# Mutating a minibinder against Neisseria lisongii cytochrome c

The target is cytochrome c from Neisseria lisongii: MNKYCLSALLLCMIAGCSGQDRAEEPADFQTASAQQTEWSVGEQIYQTNCAACHGTNGEGKGDNFPPLAQSDYIAGKPQAVIQAMVKGINGKITVNGKTYDNFMPASVLNDEDTAQVTNYIINRLNNGNSNISAAEVAAERSK

The starting binder is: MPKVEIEIAQARRNEKGKVSVFLRYRPKNGSKVHYNVFFVFDKKGELEEEGVLEIQEEHYDELFEIAYELYKEYKENQ

Backbone model:
């Protein structure tokens, strides 16, 4: 119950708290309001369009939805992510040694949103440094 | 009365008789946001897996009913 006094003091804590620079990652950042205001465009697209199947953290689900995080299919391969999104996947793929045999529909996201979520998937979920542009998505779509 | 608007509905039956159903929908609650859900039915028609977030639970029954109708349509073909 004493923590709930501090919940009422969240207004005071965040007002007097100095964790605004890089400390946004710690416990203070875990509040729902911080989450709502700190998501990048790529993360917002991911949570709205991808997380239902692939998990909020890209962990995958069961035998039908492969992981997007820490994935040998994805890490360092932004073009593979773009192709999966613009053309969909139909049939068997192997991810981290496990075979998945389902379909993933082609995305209806535009090129800019596709670029943003591709960069999020590569960078935040696979420790990469992709900087895919909408033009690069358009080039992949043409192939 | 439907509480969701379906933008995209797709289903596929694989060679083993599994039917996967993808729905993209918008809640009819003033929201402009579309969400994706996915239902996987095994060859016996039992739900094997679902791609649904907990925040979508309000519309789950309607989405499942829509998905099951597509399963019935696709279990014989495709």
């Amino acid at each position: 119950m004493n923590k709930y006094c501090l919940s009422a003091l969240l207004l005071c804590m965040i007002a007097g708290c100095s964790g605004q620079d890089r400390a946004e990652e710690p416990a203070d950042f875990q509040t729902a309001s911080a989450q709502q205001t700190e998501w990048s465009v790529g993360e917002q697209i991911y949570q709205t369009n991808c997380a239902a199947c692939h998990g909020t953290n890209g962990e995958g689900k069961g035998d039908n939805f492969p992981p997007l995080a820490q994935s040998d299919y994805i890490a360092g391969k932004p073009q593979a992510v773009i192709q999966a999104m613009v053309k969909g996947i139909n049939g068997k793929i192997t991810v981290n040694g496990k075979t998945y045999d389902n379909f993933m529909p082609a995305s209806v996201l535009n090129d800019e949103d596709t670029a943003q979520v591709t960069n999020y998937i590569i960078n935040r979920l696979n420790n990469g440094n992709s900087n895919i542009s909408a033009a690069e998505v358009a080039a992949e779509r043409s192939k | 009365m439907p509480k969701v608007e379906i933008e995209i509905a797709q289903a596929r039956r694989n060679e083993k008789g599994k039917v996967s159903v993808f729905l993209r929908y918008r809640p009819k609650n003033g929201s402009k946001v579309h969400y994706n859900v996915f239902f996987v039915f095994d060859k016996k028609g039992e739900l094997e897996e679902e791609g649904v977030l907990e925040i979508q639970e309000e519309h789950y029954d309607e989405l499942f009913e829509i998905a099951y109708e597509l399963y019935k349509e696709y279990k014989e073909n495709q």

All structures, and all verdicts on whether binding rises, falls or holds, are computed rather than measured.

## The binder's sheet and its edges

The first trial puts valine in place of Phe22, a second-strand residue resting on target Phe103 and Pro105. This binder is predicted to stick far worse than the starting design, our initial baseline. Val22 reaches only target Pro105, and binder Phe38 loses target Asn102 and Phe103, so the disturbance seems to spread.

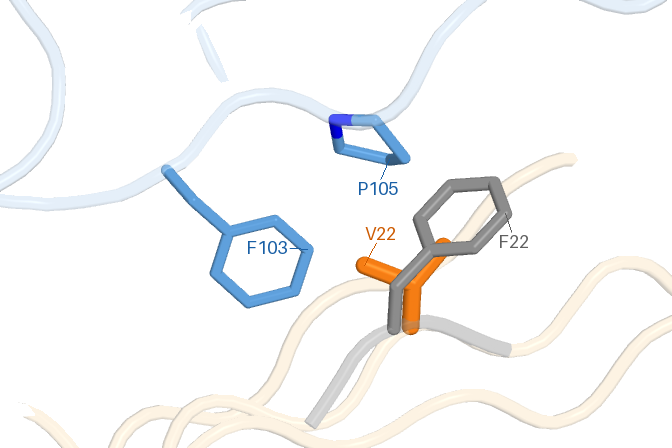
Valine (orange) in place of Phe22 (gray), with target Phe103 and Pro105 (blue). Only one of the repeated predictions is pictured each time, with dashes for its possible hydrogen bonds; a bond that most other predictions lack is treated as absent in the text.

Next come asparagine in place of Val40, which touches target Asn64, and isoleucine in place of Gly51, which grazes target Ala52, Cys53, Lys61 and Phe65. The pair makes for a worse predicted binder. Asn40 keeps its contact and Ile51 packs more closely, but the binder shifts and loses hydrogen bonds to target Asn49 and Asn64, perhaps to accommodate the bulk.

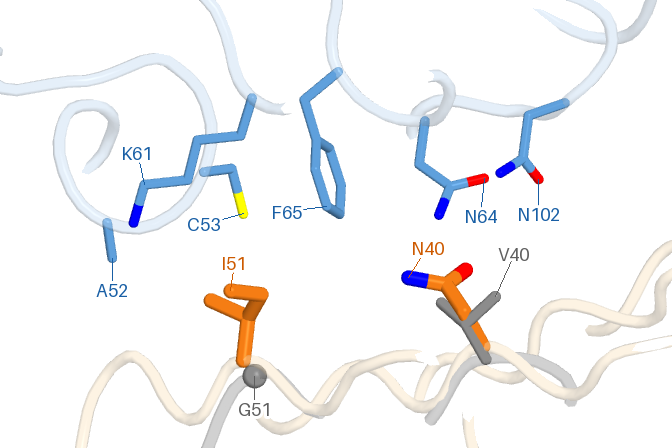
Ile51 and Asn40, with target Ala52, Cys53, Asn64 and Phe65.

Histidine in place of Phe22 comes with tyrosine in place of Phe38, whose third-strand ring meets target Cys53, Phe65, Asn102 and Phe103. This variant is modelled as a much weaker binder. Tyr38 hydrogen-bonds to the target Phe103 backbone, while His22 loses that residue. Polar rings may suit this greasy patch poorly.

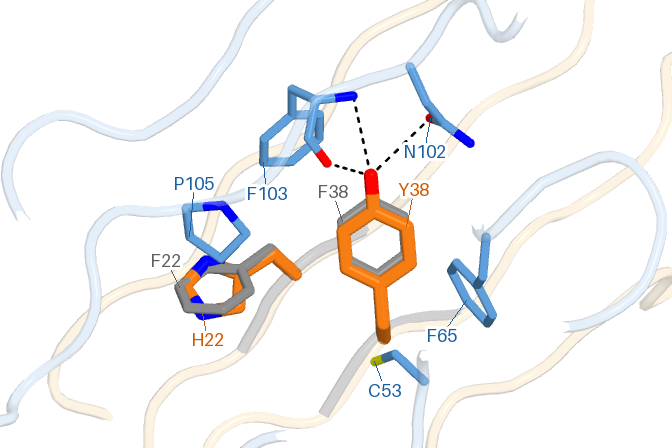
Tyr38 and His22, with target Phe65, Phe103 and Pro105.

Binder Arg24 hydrogen-bonds to target Asn49, and binder Glu48 to target Asn64. Introduce lysine in place of Arg24 and proline in place of Glu48, and you get a steep predicted decline. Both bonds vanish, as does one from binder Asn36 to target Asn49. Proline may also distort the fourth strand, though neither mutation is tested alone.

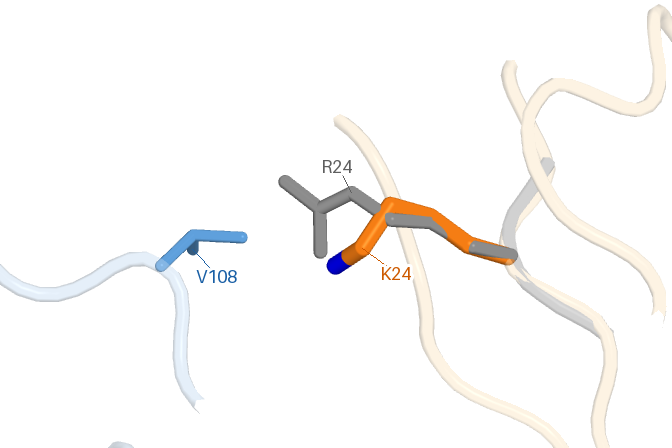
Lysine in place of Arg24, with target Val108.

Now take leucine in place of Ile8, which contacts target Val108, and isoleucine in place of Leu53, a loop residue against target Ala51 and Ala52. This binder is expected to stick about as well as the baseline, which stays. Leu8 moves to target Pro105 and Ile53 keeps both alanines, apparently an even trade.

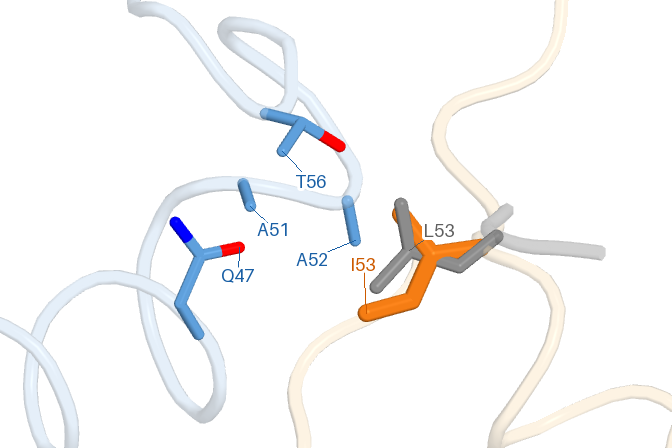
Isoleucine in place of Leu53, with target Ala51 and Ala52.

Leucine in place of Phe38, at the target's aromatic patch, and methionine in place of Leu53, beside its alanines, make for a worse predicted binder. Met53 keeps both alanines, but Leu38 retains only target Phe65, suggesting that it covers the patch too poorly.

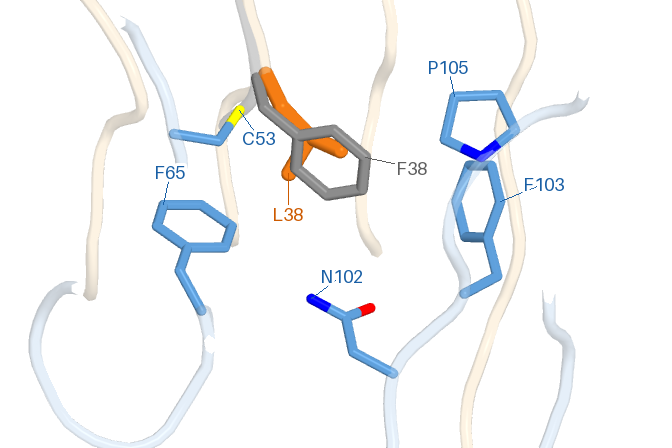
Leucine in place of Phe38, with target Cys53, Phe65 and Phe103.

## The first and second strands

Binder Gln10 only brushes target Phe103 and Pro105. The variant with glutamate in place of Gln10 is a stronger predicted binder and becomes the baseline. Glu10 settles against target Phe103, which may help; no salt bridge appears to explain a role for the charge.

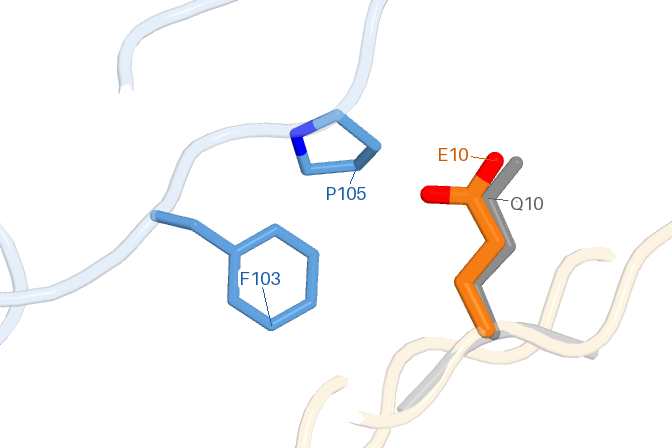
Glutamate in place of Gln10, with target Phe103 and Pro105.

Binder Arg12 hydrogen-bonds to target Asn90 and lies on target Phe103, while binder Val40 meets target Asn64. Introduce methionine in place of Arg12 and alanine in place of Val40, and predicted binding falls sharply. Met12 packs without the hydrogen bond, Ala40 hardly reaches the target, and binder Lys18 loses its bond to target Asn64. Either site could be responsible.

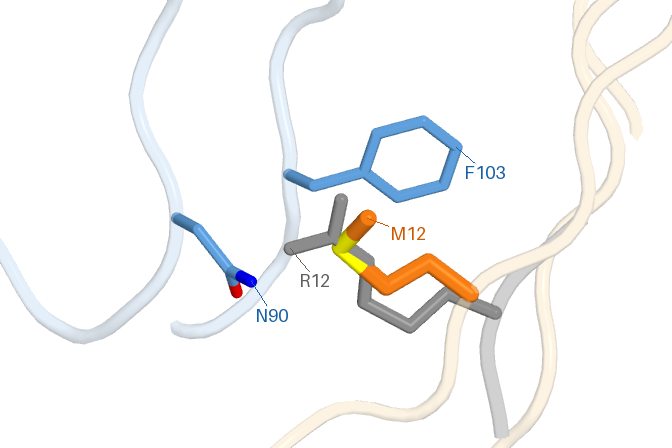
Methionine in place of Arg12, with target Asn90 and Phe103.

The binder bearing leucine in place of Arg24, the partner of target Asn49 and Val108, is predicted to stick worse than the baseline. Leu24 still touches the valine but cannot hydrogen-bond to the asparagine. Together with the lysine trial, this suggests that arginine's long reach and polar tip both matter.

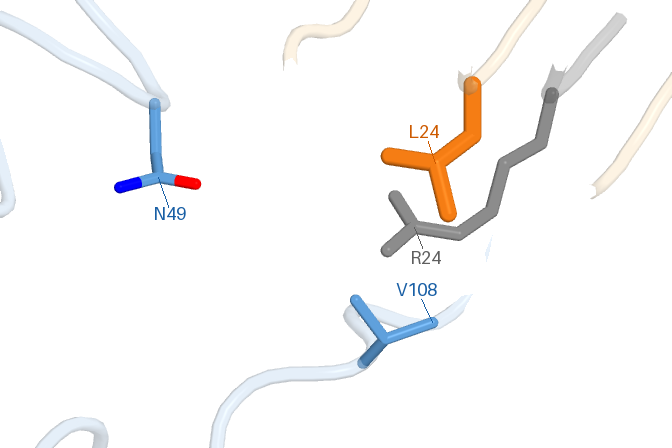
Leucine in place of Arg24, with target Asn49 and Val108.

## The central patch and fourth strand

Binder Phe38 now contacts target Cys53, Phe65 and Phe103, and binder Leu53 still touches target Ala51 and Ala52. Methionine in place of Phe38 with aspartate in place of Leu53 makes for a better predicted binder, and both are carried forward. Met38 keeps the two phenylalanines, Asp53 keeps target Ala52, and the binder's Val52 backbone gains a hydrogen bond to target Lys61. Flexible methionine may let the neighboring edge seat better, but the credit belongs to the pair.

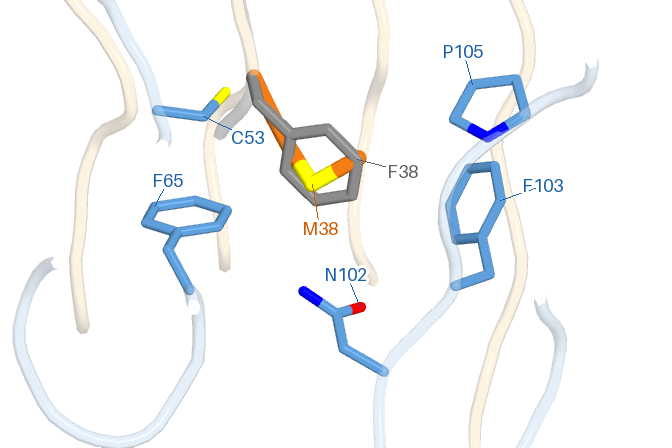
Methionine in place of Phe38, with target Cys53, Phe65 and Phe103.

Binder Glu49 hydrogen-bonds to target Gly62 and Asn64, and the binder's Glu50 backbone to target Lys61. With tryptophan in place of Glu49 and tyrosine in place of Glu50, the variant is a far weaker binder in the model. Trp49 touches only target Phe65, Tyr50 finds no lasting partner, and the binder shifts. Bulky rings probably cannot reproduce the polar network along this target loop.

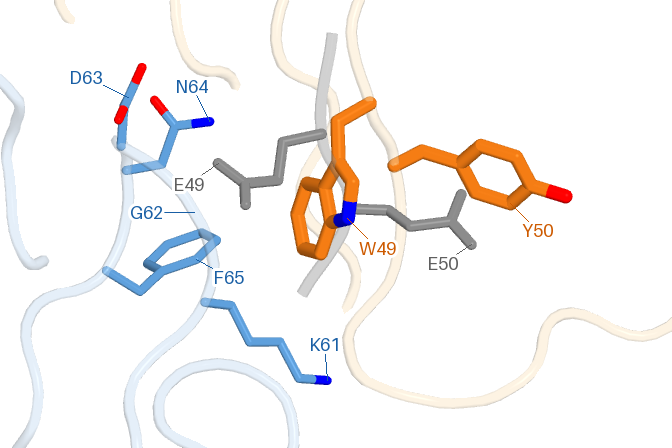
Trp49 and Tyr50, with target Lys61 through Phe65.

Binder Phe22 at this point rests only on target Pro105, and binder Glu76, in the helix, has no stable target contact. Introduce alanine in place of each, and you get essentially no predicted shift, so the baseline stays. Ala22 touches target Phe103 while binder Met38 picks up target Pro105, possibly covering for the missing ring.

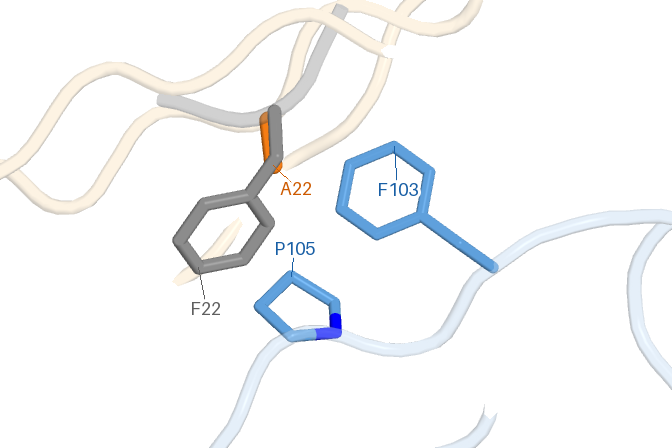
Alanine in place of Phe22, with target Phe103 and Pro105.

Leucine in place of Phe22, again at target Pro105, is paired with leucine in place of Glu48, which bonds to target Asn64. This binder is expected to stick worse than the baseline. Leu22 keeps the proline contact while Leu48 has no steady partner, making the lost hydrogen bond a plausible cause.

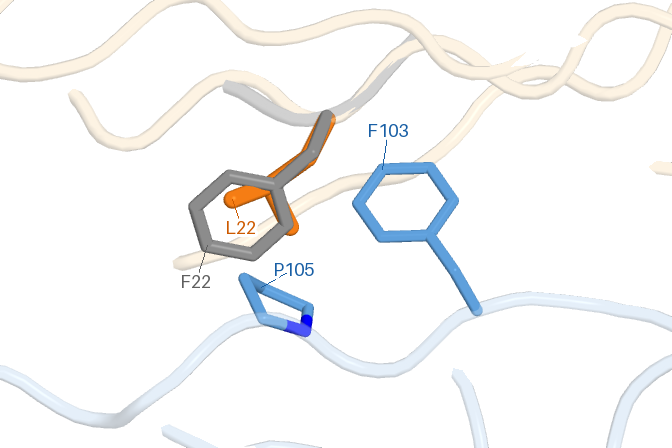
Leucine in place of Phe22, with target Phe103 and Pro105.

## The helix and sheet

In the binder's helix, Ile55 skims target Gln47 and Tyr60 makes no consistent contact. Lysine in place of Ile55 with arginine in place of Tyr60 makes for a better predicted binder, the new baseline. Lys55 lies along target Gln47 and hydrogen-bonds to it. That is the likelier explanation, although Arg60, still without a partner, could contribute indirectly.

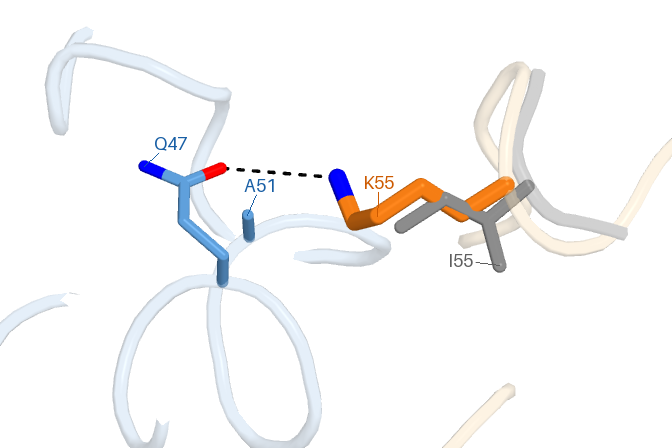
Lysine in place of Ile55, with target Gln47 and Ala51.

Valine in place of Phe22, currently on target Phe103 and Pro105, now comes with tyrosine in place of Gln56, which grazes target Ala52. The variant is computed to be a much weaker binder. Val22 keeps both partners and Tyr56 has none, while binder Glu10, Asn14 and Glu15 lose contacts. Since alanine was tolerated at 22, valine's branched shape may matter more than its small size.

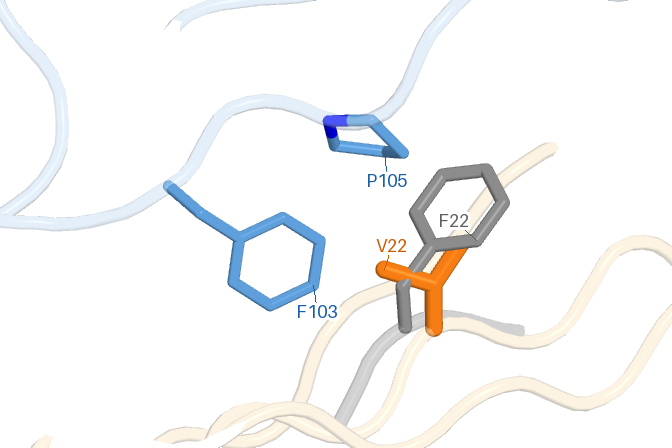
Valine in place of Phe22, with target Phe103 and Pro105.

## Around the first strand and its loop

Binder Arg12 leans on target Phe103, and the binder's Glu50 backbone bonds to target Lys61. Introduce tyrosine in place of Arg12 and arginine in place of Glu50, and predicted binding declines. Tyr12 keeps its contact, but Arg50 loses the bond, perhaps repelled by the lysine. Target Lys92 also loses its salt bridge to binder Glu15 and ends up near the like-charged binder Lys16.

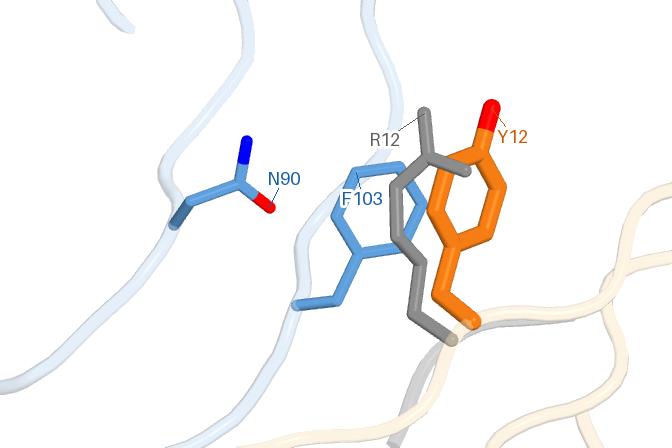
Tyrosine in place of Arg12, with target Asn90 and Phe103.

The binder bearing leucine in place of Asn14, which hydrogen-bonds to the target Asp101 backbone, is predicted to stick about as well as the baseline and is not kept. Leu14 rests against target Asn102 instead, which may offset the lost bond.

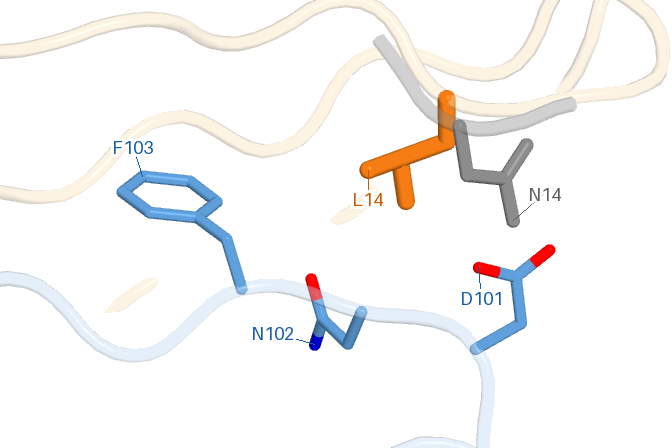
Leucine in place of Asn14, with target Asp101 and Asn102.

Binder Glu15 forms a salt bridge with target Lys92 and sits near the like-charged target Asp101. Aspartate in place of Glu15 makes for an essentially unchanged predicted binder, so the baseline stands. The shorter side chain loses the bridge and stays near target Asp101, suggesting that the bridge adds little.

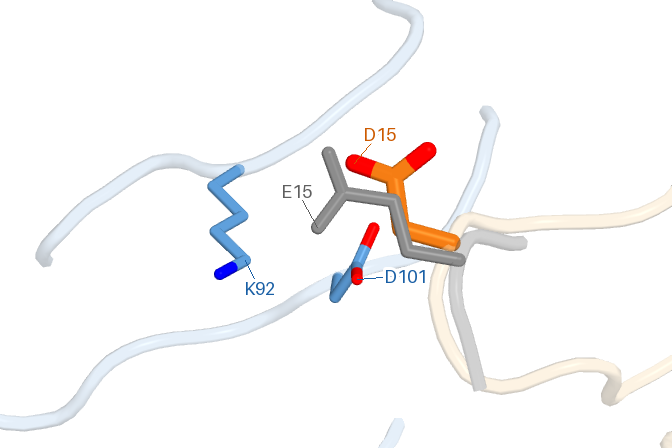
Aspartate in place of Glu15, with target Lys92 and Asp101.

## The whole interface

The best design carries Glu10, Met38, Asp53, Lys55 and Arg60, has a confidently modelled interface, and is predicted to bind far better than the start: MPKVEIEIAEARRNEKGKVSVFLRYRPKNGSKVHYNVMFVFDKKGELEEEGVDEKQEEHRDELFEIAYELYKEYKENQ

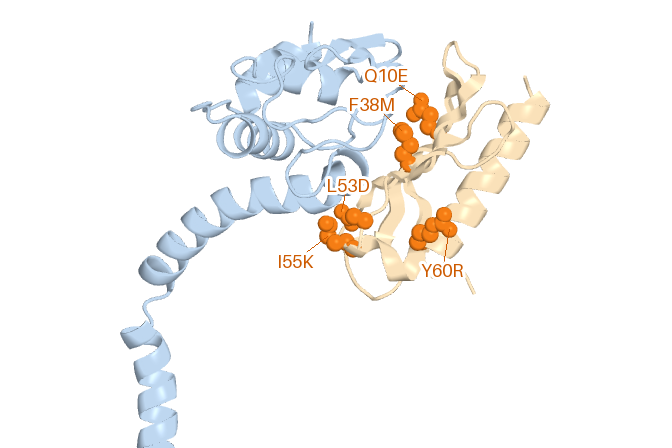
The final complex, with the target pale blue, the binder pale orange and the mutated side chains as orange spheres.

The predictions favor a binder that covers target Phe65, Phe103 and Pro105 with nonpolar side chains: phenylalanine at binder position 22 (alanine is tolerated alongside Met38) and methionine at 38, tested together with Asp53. Around that core they favor polar binder residues: Glu10 and Arg12 against target Phe103, Arg24 reaching target Asn49, glutamates at 48 to 50 along the target's Lys61 to Phe65 loop, and Lys55, tested together with Arg60, at target Gln47.

Binder positions 8, 14 and 15 look more forgiving. The predictions argue directly against valine at 22 and leucine at 24. Less certainly, because the mutations came in pairs, they also disfavor polar rings in the core, leucine at 38, bulk at 51, and replacements that give up the fourth strand's hydrogen bonds.